The target is a hydrogenase maturation protease from Desulfobulbaceae, or possibly one domain of it. The site is a largely hydrophobic patch on its helices, edged by loops and a few charged side chains.

The target's sequence is: MLARIICIGNPFIAADAAGPMVYGILAGCPLPASVNLVDGGLAGLRLLPLFEGCNQVIVVDAVEGFRADPGVIILDPATMPSAPVDYGHQAGLAYLLQAIPHILDPPVPEVVVVGIEGPATVPVCRQAARLCLDLVGSENGCPCRPESVSAG

We start from a helical minibinder of 79 residues: MSQRERLEEAVEFSRRAIYKAVSKIEEITGVNLEGKREEGERILDKAFREGTLPAQFEVIAYAVEIKQMLKEAEERAAQ

Here is the predicted structure of the unmutated complex.
């Protein structure tokens, strides 16, 4: 049973660096063999093969419009506003994730989004990284001290 | 693996999924769908050669269309 954590974003653009920062934190953690961490780059067709061969996918990305204040939120892809054409922004990722159950042959992985609203500060990205580990059932190698985490 | 190689893998993955579905629809319905393969090949080639997000999303949209056609064919055959 394989879980995949896919971090999305461009590390050279501050507003789009949350996923890359979480990737860096998780890459420094001992991860179980059942957890595969992936730098997904920008959202697009390149992500599609990553949804095969696993039971669970956590997508980490910067989000906007889900929290009044900065923080971490868990989102169901099915509820996210989407558009079929996008230039690497939130709506395009949502469209791709909503297409996955239609394109893939069963079994289709369970997919959630760990969203980072607002500035991708180290404390917030550590919270997101910890949430990813909790979601995949890992109790080893937590990279950050406990702080409040919004269950969204 | 380079970004070009990752795109190539995704295009090949999509081609296999689309063509498998088209062939299944032909088996169920008896209708020749070579036109759907030709349209799919143009969309896939465009995504690979251009590499732009809009072209990539055209592939995703087409795959969804074909899979919906397959679902409909399977539902009719199951009656």
């Amino acid at each position: 049973m394989l879980a995949r954590i896919i971090c999305i974003g461009n590390p050279f653009i501050a507003a789009d660096a949350a996923g890359p920062m979480v990737y860096g934190i998780l890459a420094g953690c001992p991860l179980p063999a059942s957890v595969n961490l992936v730098d997904g780059g920008l959202a697009g067709l390149r992500l599609l093969p990553l949804f095969e061969g696993c039971n669970q996918v956590i997508v980490v990305d910067a989000v906007e419009g889900f929290r009044a204040d900065p923080g971490v939120i868990i989102l169901d892809p099915a509820t996210m506003p989407s558009a079929p054409v996008d230039y690497g922004h939130q709506a395009g990722l949502a469209y791709l994730l909503q297409a996955i159950p239609h394109i893939l042959d069963p079994p289709v992985p369970e997919v959630v989004v760990v969203g980072i609203e607002g500035p991708a500060t180290v404390p917030v990205c550590r919270q997101a990284a910890r949430l990813c580990l909790d979601l995949v059932g890992s109790e080893n190698g937590c990279p950050c001290r406990p702080e409040s985490v919004s269950a969204g | 693996m380079s970004q070009r190689e990752r795109l190539e893998e995704a295009v090949e993955f999509s081609r296999r999924a689309i063509y498998k579905a088209v062939s299944k629809i032909e088996e169920i319905t008896g209708v020749n769908l070579e036109g759907k393969r030709e349209e799919g090949e143009r969309i896939l080639d465009k995504a690979f050669r251009e590499g732009t997000l809009p072209a990539q999303f055209e592939v995703i949209a087409y795959a969804v269309e074909i899979k919906q056609m397959l679902k409909e064919a399977e539902e009719r055959a199951a009656q």

Every structure and every change in binding here comes from a computer model's prediction for each variant, and none is measured.

The binder's first helix lies over the target's R46 and P49, while its third runs past the target's L45, Y95 and I103. Mutations are always in the binder. We compare each mutant with the baseline, the best design so far.

We begin with R6->K + L53->G. R6, in the first helix, hydrogen bonds to the target's D39 backbone and rests against its R46. L53, in the third, grazes the target's A43, G44 and D86. Introduced into this binder, the pair is a large setback for predicted binding. K6 still meets R46 but loses the hydrogen bond, and G53 hardly reaches the target. The missing bond could be responsible, or glycine could be loosening the helix.

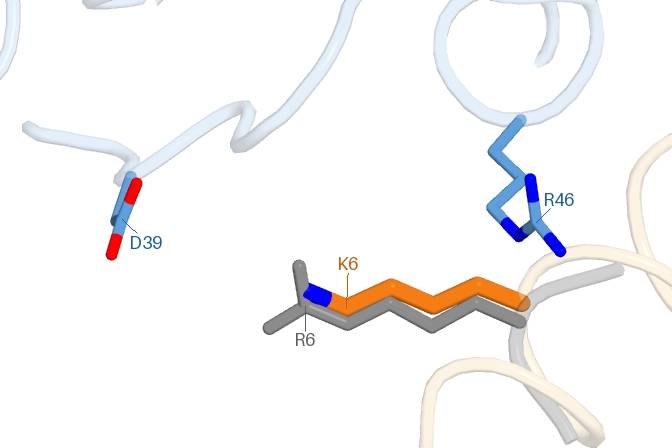
R6->K beside the target's D39 and R46, with the old side chain gray, the new one orange and the target's residues blue. Throughout, dashed lines are the polar contacts of just the one model drawn; only those that persist from model to model count as bonds in the text.

Now take Q3->R + V64->N. Q3, at the start of the first helix, hydrogen bonds to the target's R46, and V64, in the third, sits against its A99 and I103. Predicted affinity stands far below the baseline's. The model cannot place this binder with confidence, so we have no new contacts to read. Plausibly, arginine repels R46, or polar asparagine suits a greasy surface poorly.

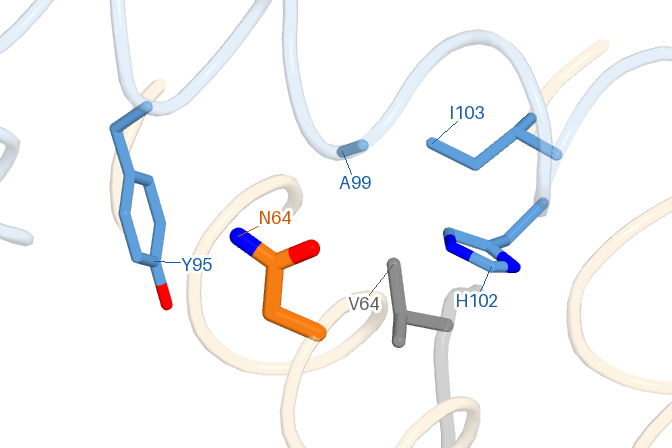
V64->N with the target's Y95, A99, H102 and I103.

F57->N + A61->G changes two positions a turn apart in the third helix. F57 lies against the target's G92 and Y95, and A61 just brushes Y95. This variant should bind more tightly than the baseline. N57 keeps contact with Y95 and hydrogen bonds to the target's P84 backbone, while the backbone of G61 bonds to Y95. Smaller residues may let the helix settle closer and make these polar contacts. The binder's Q56 also gains a bond to the target's R46 backbone, though Q3 and L7 each lose a contact with that residue. We carry both mutations forward.

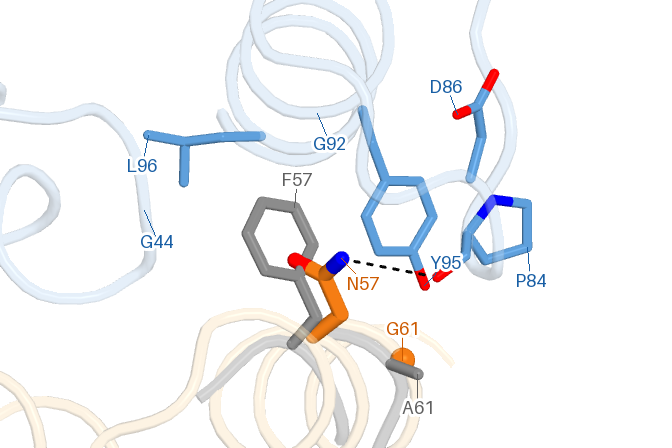
F57->N + A61->G near the target's P84, G92, Y95 and L96.

Next comes R6->K + I25->L. In this baseline, R6 bonds to the backbone of the target's D39 and G40 and touches its R46. I25, further along the first helix, has no lasting target contact. Carrying these mutations, the binder forms a much weaker predicted interaction. K6 keeps only the R46 contact, L25 stays off the interface, and the binder's Q56 loses its new bond. Lysine may be less able than arginine's broad tip to bridge that backbone, though L25 could also disturb the fold.

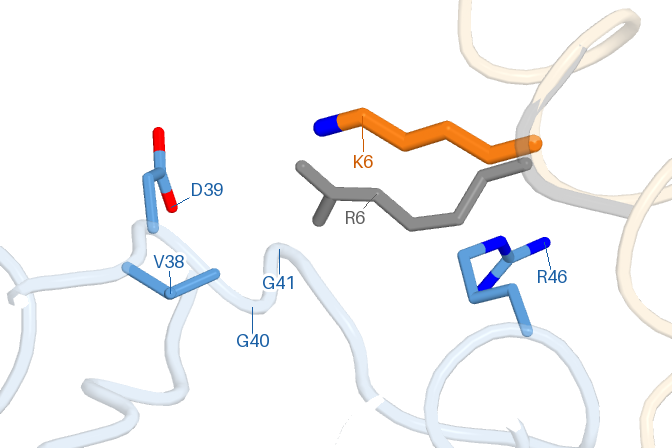
R6->K with the target's D39, G40 and R46.

Consider P54->L + V59->I, both in the third helix. P54 rests on the target's Y87, and V59 on its L45. As long as this pair is included, the binder is expected to fall far short of the baseline. L54 touches Y87 and adds the target's V85, and I59 still meets L45, but the binder's Q56 lets go of the R46 backbone. The extra bulk may shift the helix.

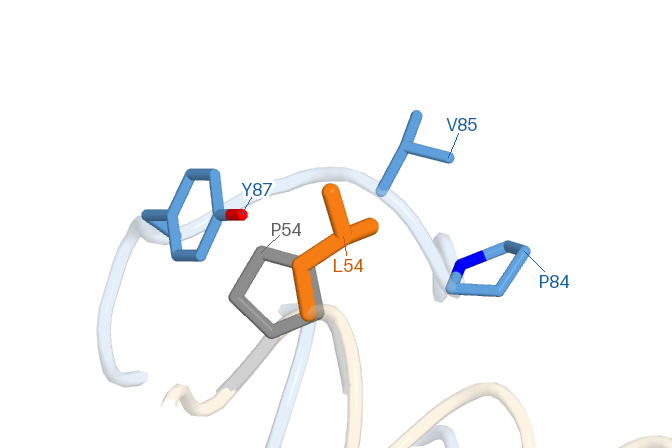
P54->L beside the target's P84, V85 and Y87.

With A10->V + V59->F, we alter both helices. A10, in the first, nestles among the target's L45, R46 and P49, and V59 touches the same L45. The model sees a major setback for binding. Both new residues keep their partners, yet the binder's Q56 and G61 lose their bonds to the target's R46 and Y95, and its V64 leaves A99. That suggests crowding around L45 displaces the third helix.

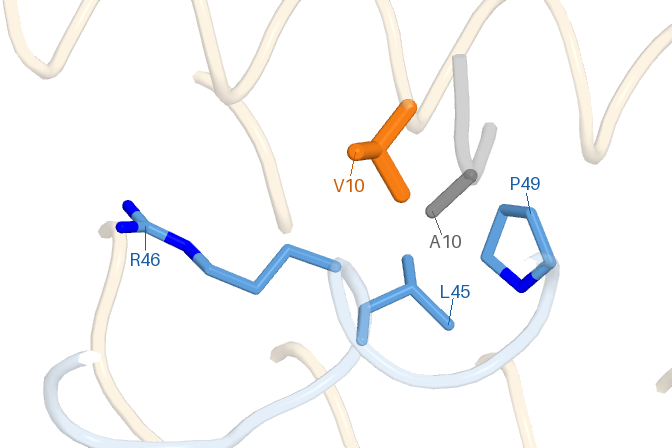
A10->V among the target's L45, R46 and P49.

We turn to A17->L + L53->M. A17, in the first helix, makes no stable target contact, and L53 only skims the target's A43, G44 and Y87. Computed affinity stands above the baseline's. M53 now lies against A43 and G44, and L17 just reaches the target's I103, L104 and D105. Flexible methionine probably follows this loop more closely than leucine, although L17 may contribute too. This becomes the baseline.

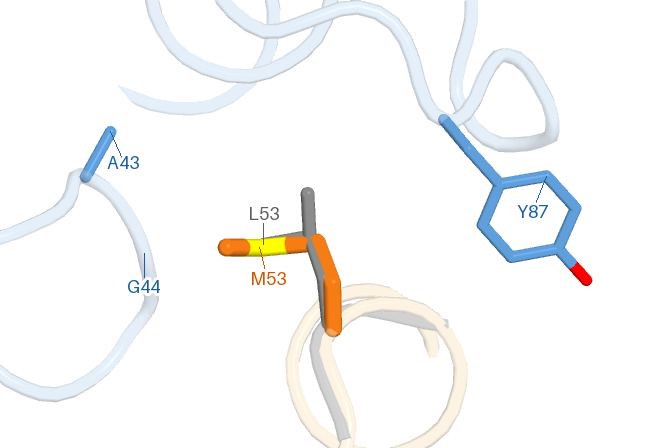
L53->M with the target's A43, G44 and Y87.

Q56->E + K67->H changes two charges on the third helix. Q56 leans on the target's L45 and bonds to its backbone. K67 touches the target's I103 and forms a salt bridge with its D105. This variant should bind about as well as the baseline. E56 keeps both L45 contacts and adds a salt bridge to the target's R46. H67 gives up D105, but meets H102 and I103 and bonds to the I103 backbone. The binder's N57 also loses its bond to P84. Gains and losses seem to cancel, and the baseline stays.

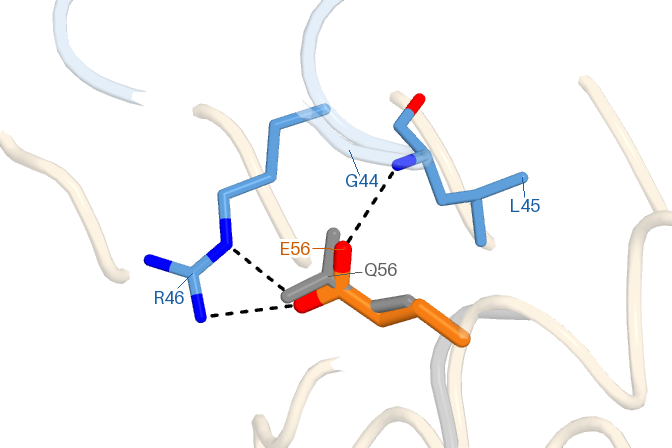
Q56->E beside the target's G44, L45 and R46.

Here is A10->I + V59->F. As before, A10 meets the target's L45, R46 and P49, and V59 meets L45. With these mutations, the modelled interaction is far weaker than the baseline's. F59 stays on L45, but I10 retains only R46. The binder's R6 loses its hold on the target's D39 and R46, although its L17 and F48 gain contacts. The helices appear to rearrange around the added bulk. Both mutants that change A10 also contain F59, so we cannot separate the two positions.

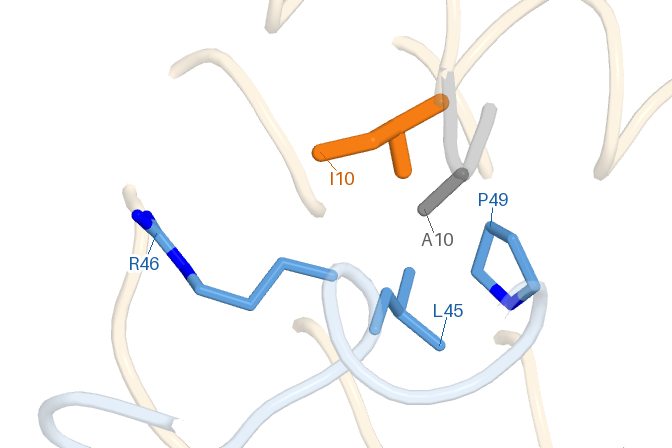
A10->I with the target's L45, R46 and P49.

Now F48->L + A63->L. The binder's F48, in its second helix, has no regular target contact, and A63, in the third, touches the target's I103. With this pair included, the binder is predicted to outbind the baseline. Its L48 remains off the interface, L63 stays on I103, and Q3 picks up the target's L42. The contacts explain little, but leucine may cover I103 more fully, or the binder's core may fit together better. We keep both mutations.

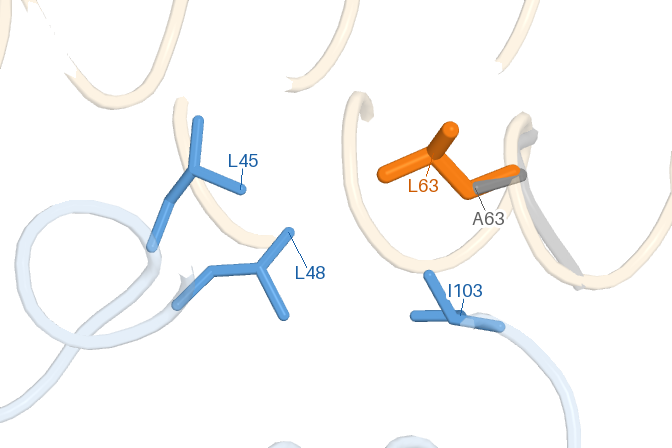
A63->L near the target's L45, L48 and I103.

In S14->L + N57->Y, the first-helix serine barely reaches the target's L45 and L48, while N57 bonds to the target's P84 backbone and touches its Y95. The pair is a setback for predicted binding. L14 now presses on L45 and L48, and Y57 spreads over the target's P84, V85, G92 and Y95. However, the P84 bond disappears, and the binder's Q3, E9 and Q56 each lose a contact. The added packing apparently fails to repay those losses.

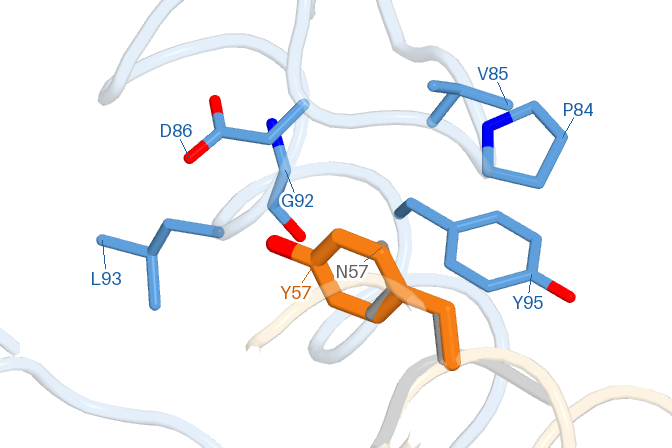
N57->Y with the target's P84, V85, G92 and Y95.

A10->G + G61->A removes one methyl group and adds another. A10 sits among the target's L45, R46 and P49, and the G61 backbone bonds to its Y95. Expected affinity falls below the baseline's. G10 only grazes L45 and R46, and A61 brushes Y95 without the bond. Glycine likely leaves a gap at position 10, while alanine may hold Y95 away at position 61. Either could account for the drop.

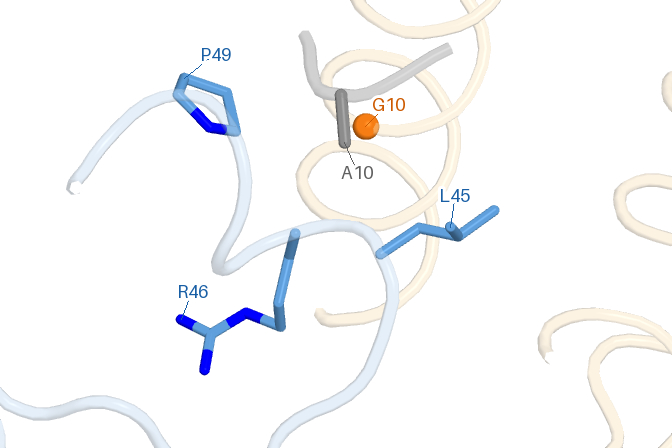
A10->G beside the target's L45, R46 and P49.

Next is R6->K + P54->E. In the current baseline, R6 simply rests on the target's R46, and P54 on its Y87. This variant should bind roughly as tightly as the baseline. K6 keeps R46 and here does bond to the target's D39 backbone, while E54 leaves Y87 and skims V85. So lysine can be tolerated at position 6. Perhaps it matters that this time it gains a backbone bond, where earlier it lost that hold. We keep the existing baseline.

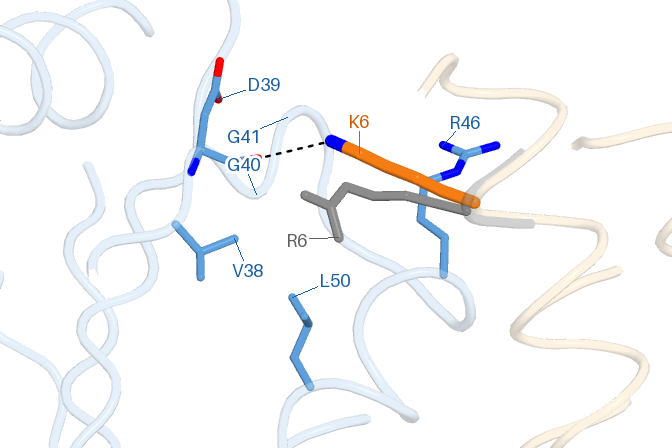
R6->K with the target's D39, G40 and R46.

Take F13->Y + K67->Y. F13, in the first helix, covers the target's L48, P49, E52 and L104. K67 meets the target's H102 and I103 and pairs with its D105. Carrying both tyrosines, the binder forms a far weaker computed interaction. Y13 keeps all of phenylalanine's partners, but Y67 holds only I103, and the binder's V64 slips off that residue. Histidine also gave up the salt bridge, with little net change, so the wider loss of contact or a poorly accommodated Y13 hydroxyl seems a likelier cause.

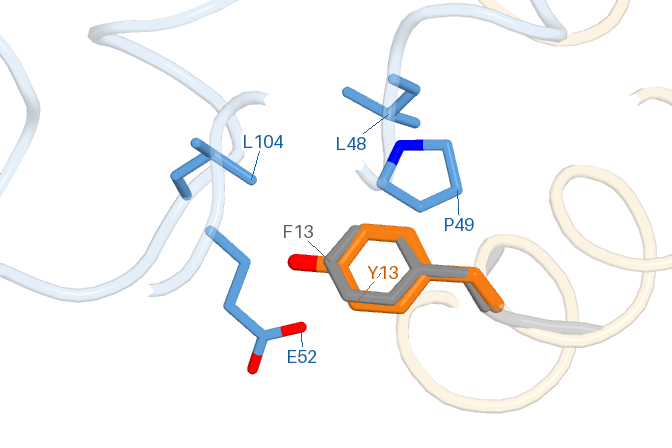
F13->Y among the target's L48, P49, E52 and L104.

Then we have A10->L + N57->M. A10 contacts the target's L45, R46 and P49, and N57 has its P84 bond and Y95 contact. With this pair, the binder is expected to track the baseline closely, and the baseline stays. L10 shifts onto the target's R46 and L48. M57 loses the bond but touches the target's L45, P84, Y87 and Y95, which may compensate. Position 10 can therefore take a larger residue in this setting. Leucine may fit where valine and isoleucine, branched close to the backbone, do not, or F59 may have been the earlier problem.

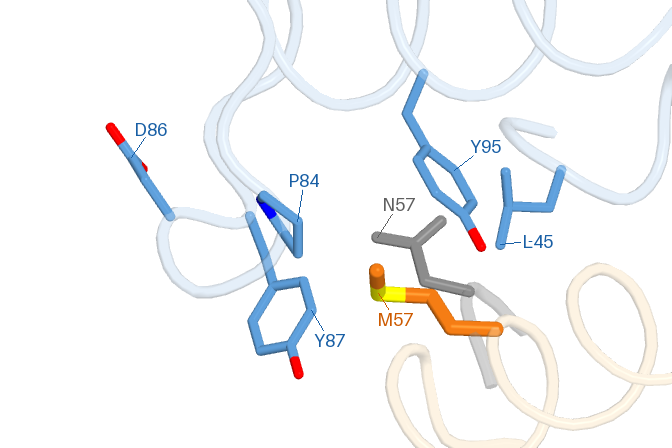
N57->M with the target's L45, P84, Y87 and Y95.

Consider F13->N + N57->M. F13 spans the target's L48, P49, E52 and L104, while N57 engages its P84 and Y95. These mutations set predicted binding back. N13 keeps P49 and bonds to E52, and the binder's R16 gains a salt bridge to E52, but both target leucines are abandoned. M57 now touches only Y95. Since M57 also appears in a neutral mutant, losing the aromatic ring is the likelier cause, though methionine fits differently here.

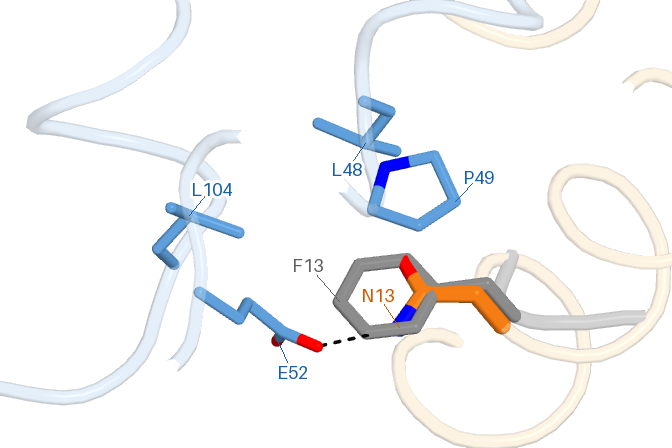
F13->N beside the target's L48, P49, E52 and L104.

The best design overall thus carries A17->L + F48->L + L53->M + F57->N + A61->G + A63->L. It is predicted to bind far better than the starting design, with a confidently modelled interface.

Its sequence is: MSQRERLEEAVEFSRRLIYKAVSKIEEITGVNLEGKREEGERILDKALREGTMPAQNEVIGYLVEIKQMLKEAEERAAQ

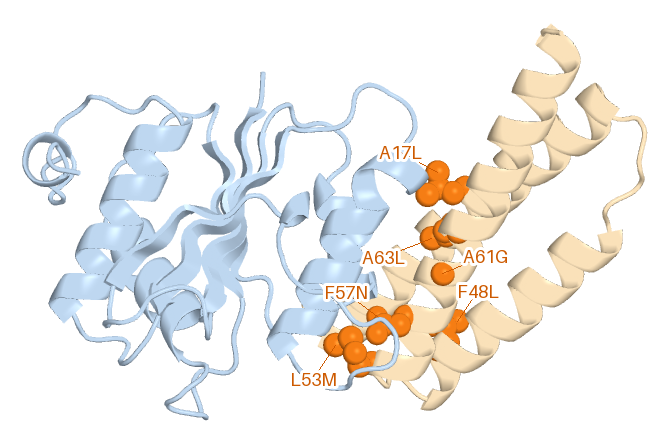
The final complex, with the target pale blue, the binder pale orange and the side chains that differ from the start as orange spheres.

So what does this target want? The predictions favor close hydrophobic coverage from two helices, though the paired mutations make each position's share an inference. On the binder's first helix, that means alanine at 10, with leucine tolerated, and phenylalanine at 13 over the target's L48, P49 and L104. On the third, V59 and I60 meet the target's L45, L63 and V64 cover its I103, and flexible M53 lies along its G44 loop.

Around that core, the predictions favor well-placed polar contacts. The binder's Q56 bonds to the target's L45 and R46 backbone, N57 reaches the P84 backbone, and G61 leaves room for a bond to Y95. K20 and K67 pair with the target's D105, and R6 rests on its R46.

They argue against enlarging the binder's V59, putting glycine at 10 or 53, making 13 or 64 polar, or placing tyrosine at 57 or 67. Above all, they favor side chains that add contact without unseating their neighbors.